# Editing a minibinder against a Sphingobacterium single-stranded DNA-binding protein

Target sequence: MQHLTARVTQDARVKTFENGRSVVNFKVVKNRYYKNKEGKRIEQAEFFQCSYWRTAKIAPYITKGQVVELLGEPSADCYIGIDGKPVPVMRLKVNEIIFHSAQKKAEEKSTDNTNKNTAESSDDLPF

Starting binder, 65 residues: SLEELLEELLFWFEAVADELGGSTGSEDFYEFVREFLEQNPDASPEALMKAFEKFIERFMKEAED

All structures and binding changes here are computed predictions, and none has been checked by experiment.

## Candidate 1

Do E8R, A15E, S26M and M49Y make the predicted association less stable? Yes, far less, so the starting design remains the reference.

In the reference, E8 on binder helix 1 forms salt bridges with target R13 and K27, and A15 grazes the surface around target N25 and S51. Binder S26 and M49 make no lasting contact. Charge repulsion at 8 or crowding at 15 could be responsible, but no reliable bound structure emerges to settle it.

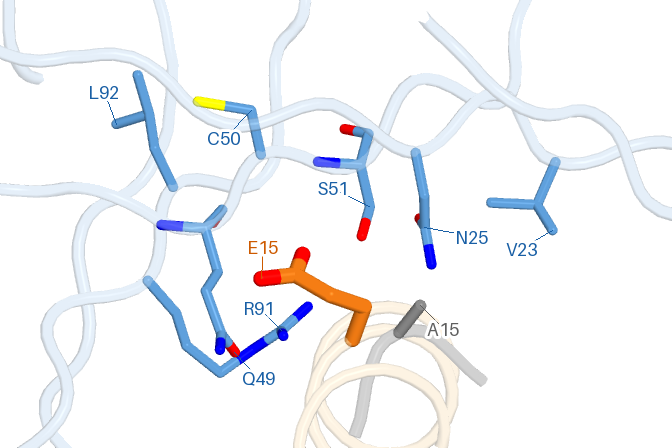
A15E, overlaid on the reference pose near target N25, S51 and R91, with the old side chain gray, the new one orange and the target blue. Each close-up shows one of several predicted models, with close polar atoms joined by dashes; the text goes by what most predictions agree on, which may be fewer bonds.

## Candidate 2

Is predicted binding preserved, improved or reduced following L10R, D18E, E57N and K61R? Improved, and this becomes the reference.

On helix 1, the longer E18 turns a glancing contact into a salt bridge with target R91 and a hydrogen bond to target S75. Binder R10 lies against target Y79, as leucine did. On helix 3, N57 gives up contacts with target K15 and F17 but removes a negative charge beside target E18, whose salt bridge R61 maintains. Better charge matching may explain the gain, though no edit is tested alone.

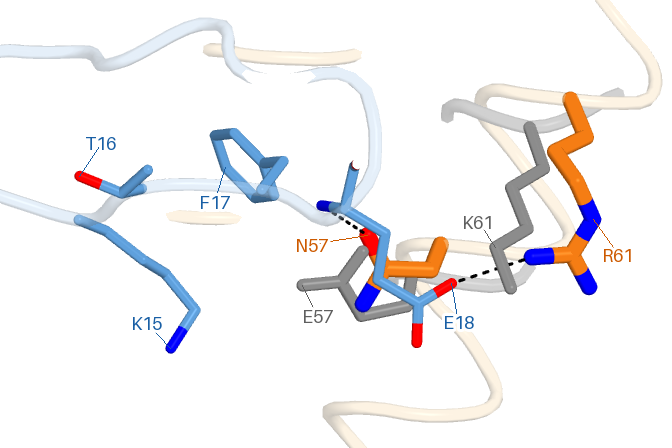
E57N and K61R beside target K15, F17 and E18.

## Candidate 3

What are E18K and N57A predicted to do to the interaction? They loosen it, and the reference stands.

Binder K18 loses the bonds to target S75 and R91, bringing a positive charge toward an already basic patch. Binder A57 still touches target E18 but loses the hydrogen bond to its backbone. Either loss could matter.

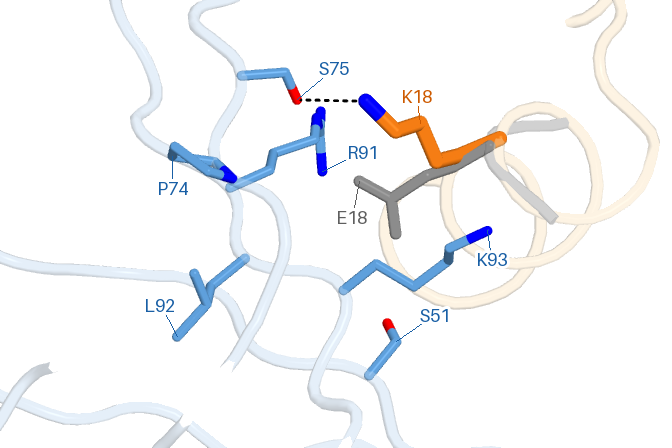
E18K near target S75, R91 and K93.

## Candidate 4

Does W12K make the modelled association less stable? Yes, by a wide margin, so W12 stays.

This helix 1 tryptophan spreads across target R13, V14, K15, V23 and N25. With lysine, no dependable complex is predicted. The broad ring probably supplies packing that a thin, positive side chain cannot, especially beside basic residues.

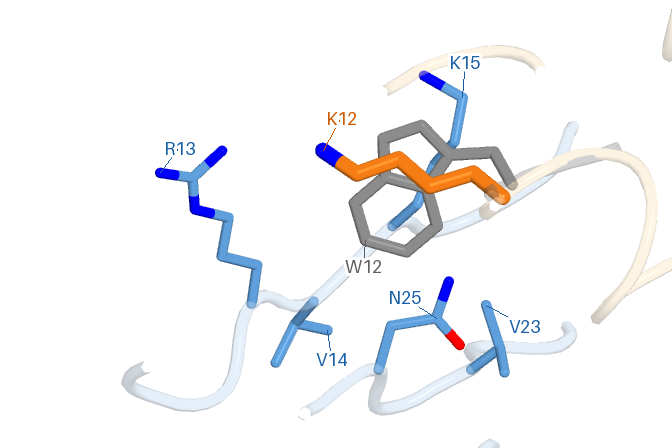
W12K, overlaid on the reference pose beside target R13, K15, V23 and N25.

## Candidate 5

Following A15Y and E19Y, is computed binding preserved, improved or reduced? Greatly reduced, and neither edit is kept.

Binder E19, on helix 1, rests against target W53 and pairs with target R21 and K93. Tyrosine removes that charge, while another tyrosine at 15 may be too large for alanine's space. Both explanations are tentative, since the model finds no convincing pose.

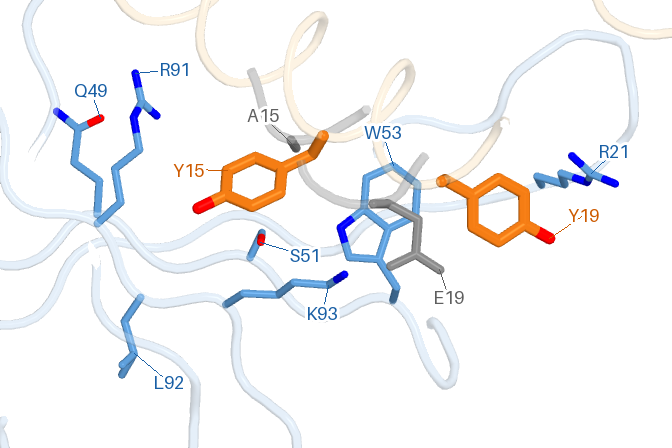
A15Y and E19Y near target R21, S51, W53 and K93.

## Candidate 6

What does L20Y do to the predicted interaction? It tightens it, giving a new reference.

Binder L20, on helix 1, has no consistent contact with the target. Tyrosine reaches target W53 and forms hydrogen bonds with target N19 and R21. A ring tipped with a hydroxyl seems well suited to this partly aromatic, partly polar patch.

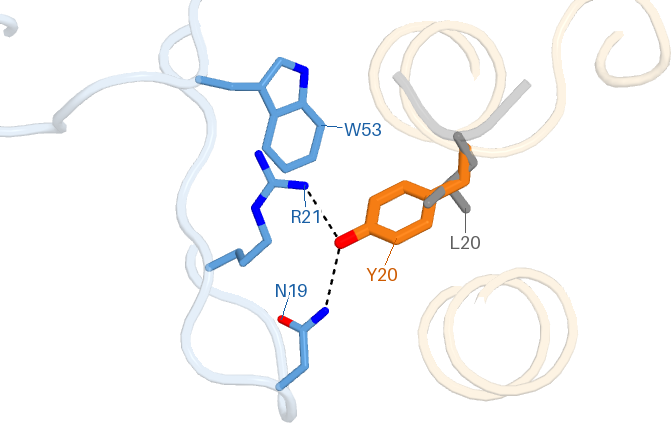
L20Y with target N19, R21 and W53.

## Candidate 7

Do E14M and M60I make the computed association less stable? No, it becomes more stable, and both edits enter the reference.

Binder E14, on helix 1, sits close to the like-charged target D77. Methionine removes that charge while still lying along target R91, and binder R10 now forms a salt bridge with D77. On helix 3, I60 touches target F17, as methionine did. Relief of repulsion is plausible, although the two edits are not separated.

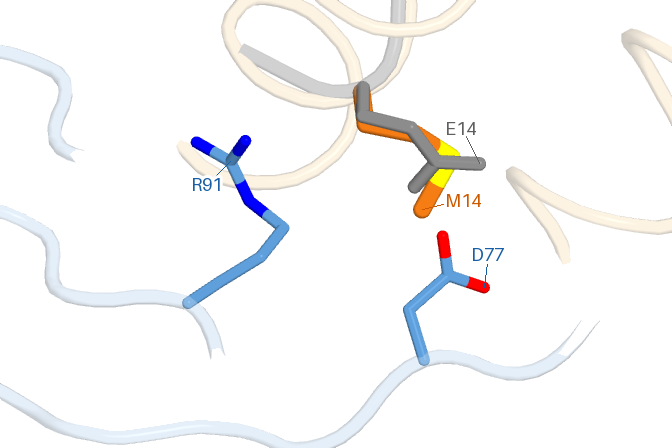
E14M beside target D77 and R91.

## Candidate 8

Is binding predicted to be preserved, improved or reduced by R10I, W12Q, E18H and S26K? Reduced, so the reference is unchanged.

Binder I10 loses the salt bridge to target D77, H18 loses the bonds to target S75 and R91, and Q12 retains only target K15 from tryptophan's broad footprint. On helix 2, K26 replaces serine's hydrogen bond to target D77 with a salt bridge, which apparently cannot offset the losses.

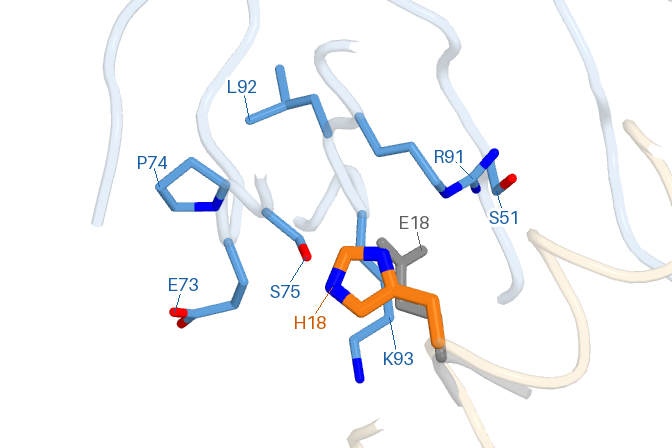
E18H near target S75, R91 and K93.

## Candidate 9

What do E8W and A15S do to the modelled interaction? They loosen it greatly and are set aside.

Binder W8 trades the salt bridge with target R13 for packing against target Q10 and R13. Binder S15 gains hydrogen bonds to target N25, S51 and R91. Meanwhile, binder W12 loses target V14 and V23, and the backbone of binder F11 loses its bond to N25. The new contacts may come at the expense of better ones.

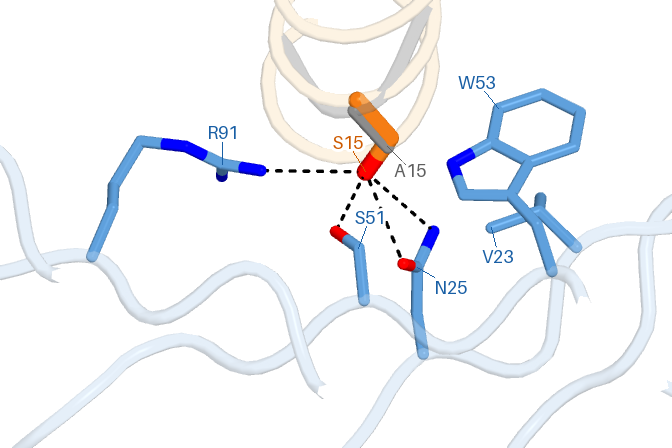
A15S beside target N25, S51 and R91.

## Candidate 10

Do E19D, S26R, N57F and I60Y make the predicted association less stable? Yes, much less, and the reference holds.

Binder D19 keeps the salt bridges to target R21 and K93, and R26 gains one with target D77. However, binder F57 loses the hydrogen bond to the backbone of target E18, Y60 loses contact with target F17, and Y20 loses its hydrogen bonds. The larger rings on helix 3 may disturb this end of the interface.

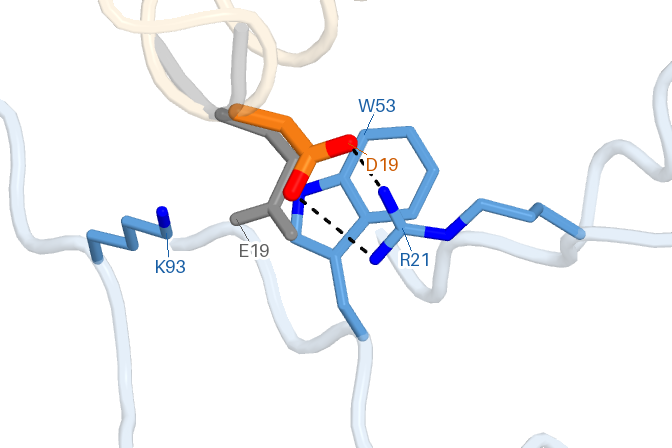
E19D beside target R21, W53 and K93.

## Candidate 11

Is modelled binding preserved, improved or reduced following E3R and A15S? Preserved, with no gain to displace the reference.

Near the start of helix 1, binder R3 touches target I82 just as glutamate does, suggesting that charge matters little there. Binder S15 adds hydrogen bonds to target N25 and S51 without evident benefit.

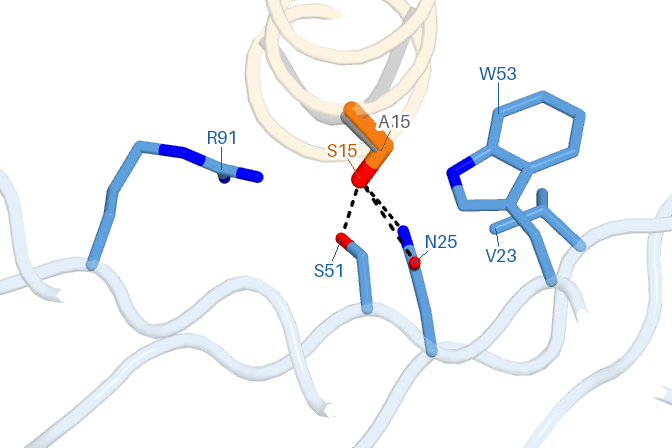
A15S near target N25 and S51.

## Candidate 12

What is E8W alone predicted to do to the interaction? It loosens it, so E8 stays.

The new ring lies against target Q10, R13 and N25, but the salt bridge to R13 disappears. Binder W12 again loses target V14 and V23. Tryptophan at 8 therefore seems both to sacrifice a charge pair and to unsettle its neighbor one helical turn away.

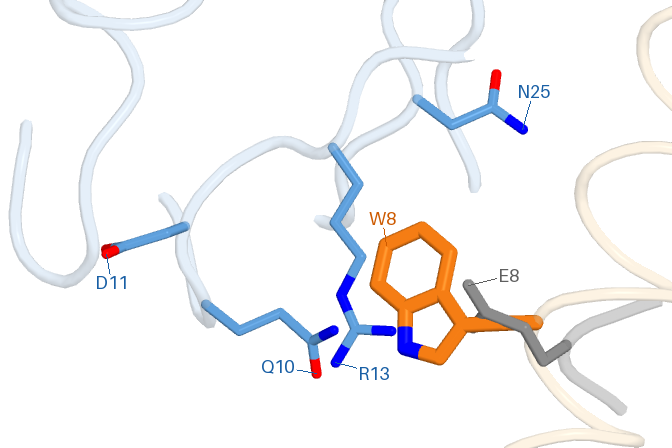
E8W beside target Q10, R13 and N25.

## Candidate 13

Do E7R, E8Q, R10I and S26T make the computed association less stable? Yes, far less, and none is carried forward.

Binder E7 only brushes target Y79, and threonine retains a hydroxyl like that of S26. The edits at 8 and 10, however, remove the charges that pair with target R13 and D77. These are likely suspects, but there is no trustworthy pose to inspect.

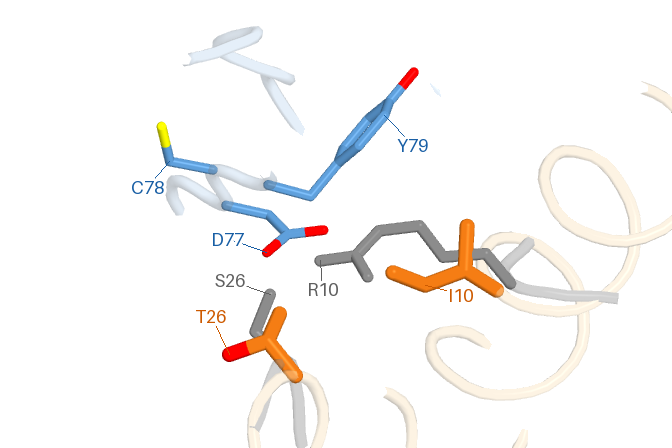
R10I and S26T, overlaid on the reference pose near target D77, C78 and Y79.

## Candidate 14

With E8W and K50R, is predicted binding preserved, improved or reduced? Reduced, leaving the reference in place.

Position 50, on binder helix 3, makes no persistent target contact with either side chain. Binder W8 repeats the pattern of candidate 12, losing the salt bridge to target R13 while W12 loses part of its footprint. That probably accounts for the decline.

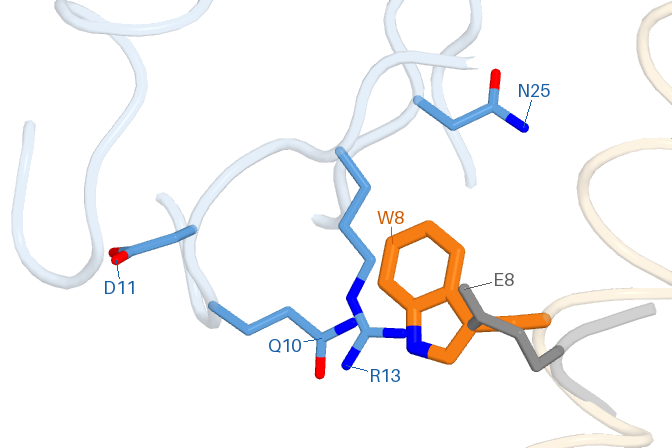
E8W near target Q10, R13 and N25.

## Candidate 15

What do S26P and D65Q do to the computed interaction? Nothing notable; it holds, and the reference stays.

Binder P26 loses the hydrogen bond to target D77, while binder R10 gains one to the backbone of target C78 and Y20 settles against target W53. The binder's last residue, 65, remains disengaged. The serine's bond appears dispensable, or at least replaceable.

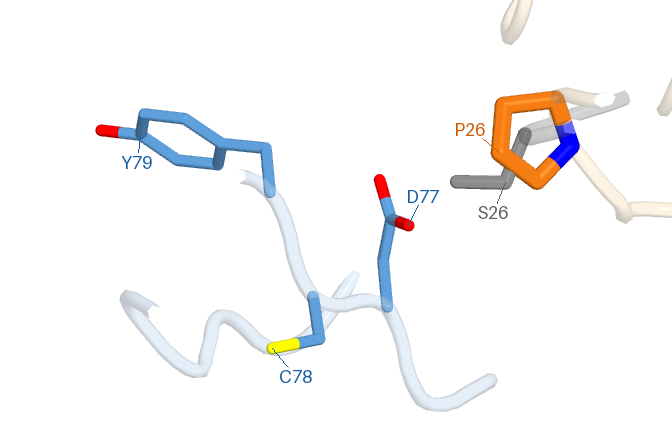
S26P near target D77, C78 and Y79.

## Candidate 16

Do F11Y, A15N, E18V and E19P make the modelled association less stable? Yes, severely, so all are dropped.

Binder F11 normally nestles against target N25, F26, K27 and Q49. These edits make it more polar, enlarge position 15, remove the acids facing target R21, R91 and K93, and put a helix-disrupting proline in helix 1. No credible complex emerges, and the blame cannot be divided.

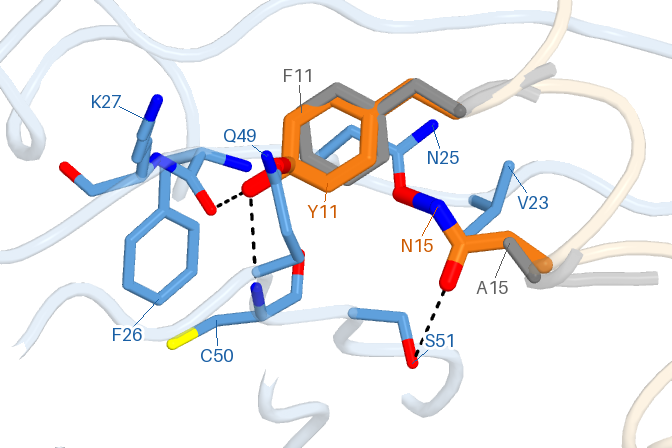
F11Y and A15N near target N25, F26, K27 and S51.

## Candidate 17

Is computed binding preserved, improved or reduced following E8G, E19D, R61N and E64M? Sharply reduced, and the reference remains.

The edits remove the side chains that pair binder E8 with target R13, binder R61 with target E18, and binder E64 with target N19. They also shorten the acid at 19, and glycine may weaken helix 1. With no well-defined pose, the cause stays uncertain.

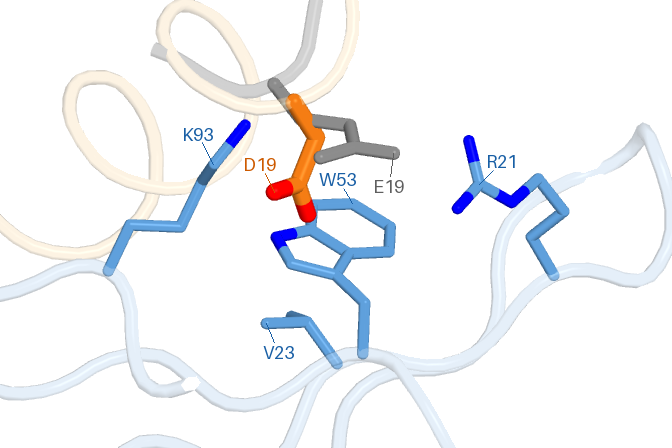
E19D, overlaid on the reference pose near target R21, W53 and K93.

## Candidate 18

What does A15S alone do to the predicted interaction? Very little, so the reference keeps alanine.

Serine forms hydrogen bonds with target N25, S51 and R91, while binder F11 loses its backbone bond to N25. The new bonds may merely repay the cost of shedding water. Candidate 9 thus fares worse than either of its edits does alone.

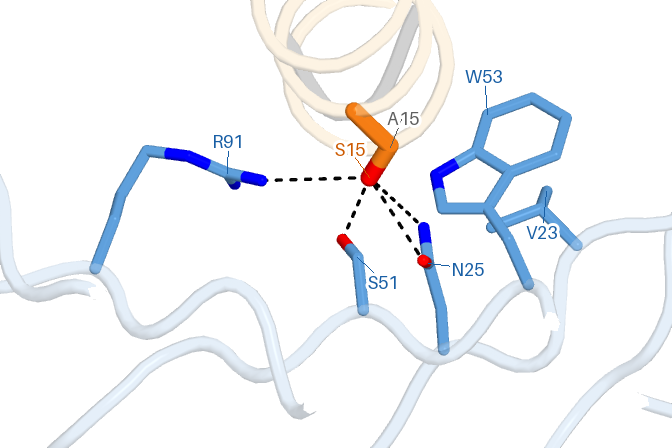
A15S with target N25, S51 and R91.

## Candidate 19

Do F11Y and E18Q make the predicted association less stable? Yes, much less, and neither is adopted.

Binder Y11 gains a hydrogen bond to the backbone of target F26 but loses its own backbone bond to target N25. Binder Q18 forms hydrogen bonds with target S75, R91 and the E73 backbone, but has no charge for a salt bridge. Losing that charge or burying a hydroxyl may be costly, though the contacts hardly explain so large a drop.

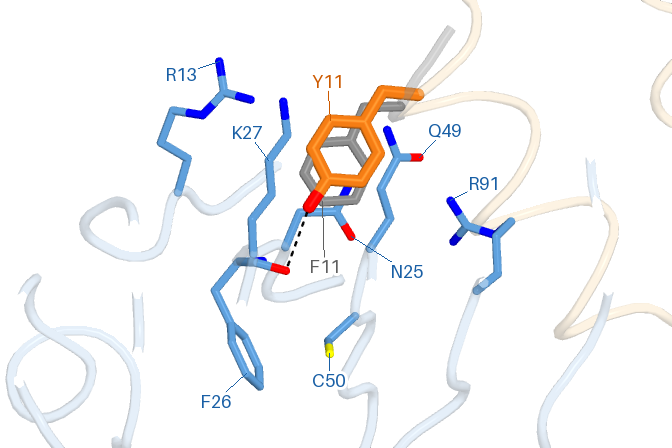
F11Y beside target N25, F26, K27 and Q49.

## What the predictions favor for this target

The best design overall is candidate 7, which carries L10R, E14M, D18E, L20Y, E57N, M60I and K61R. It is predicted to bind far better than the start, with a confidently modelled interface.

Final binder: SLEELLEELRFWFMAVAEEYGGSTGSEDFYEFVREFLEQNPDASPEALMKAFEKFINRFIREAED

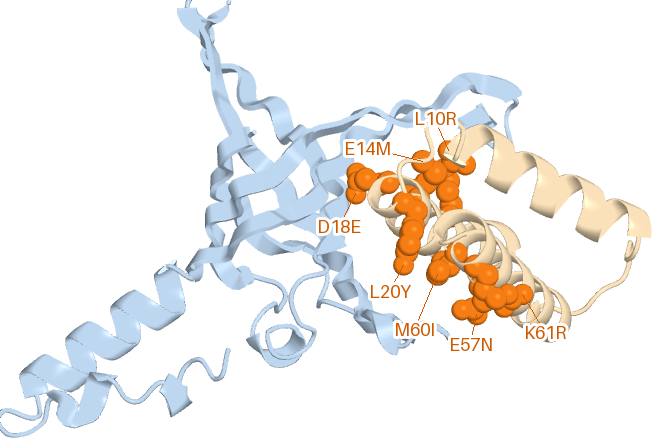
The whole final complex, with the target pale blue, the binder pale orange and side chains changed from the start as orange spheres.

The predictions favor an aromatic core on binder helix 1, with F11 against target N25 to K27 and W12 across target R13 to K15 and V23. Nearby, binder V16 meets target F17 and W53. Position 15 suits a small residue, alanine or serine, and tyrosine at 20 reaches target N19 and R21.

Around this core, they favor matched charges. Binder E8 pairs with target R13, binder E18 with target R91, and binder E19 with target R21 and K93. Near target D77, the preferred combination is arginine at 10 and neutral methionine at 14. On helix 3, binder I56 and I60 cover target F17, binder E53 pairs with target K15, and binder N57 and R61 engage target E18. Positions 3, 26 and 65 appear more forgiving.

The clearest edits to avoid are lysine at 12 and tryptophan at 8. Changing F11, removing the acid at 18 or 19, going beyond serine in size at 15, and placing rings at 57 and 60 also accompany weaker predicted binding, although only in combined edits. Extra hydrogen bonds offer no assurance of a predicted gain, particularly when they displace existing packing or charge pairs.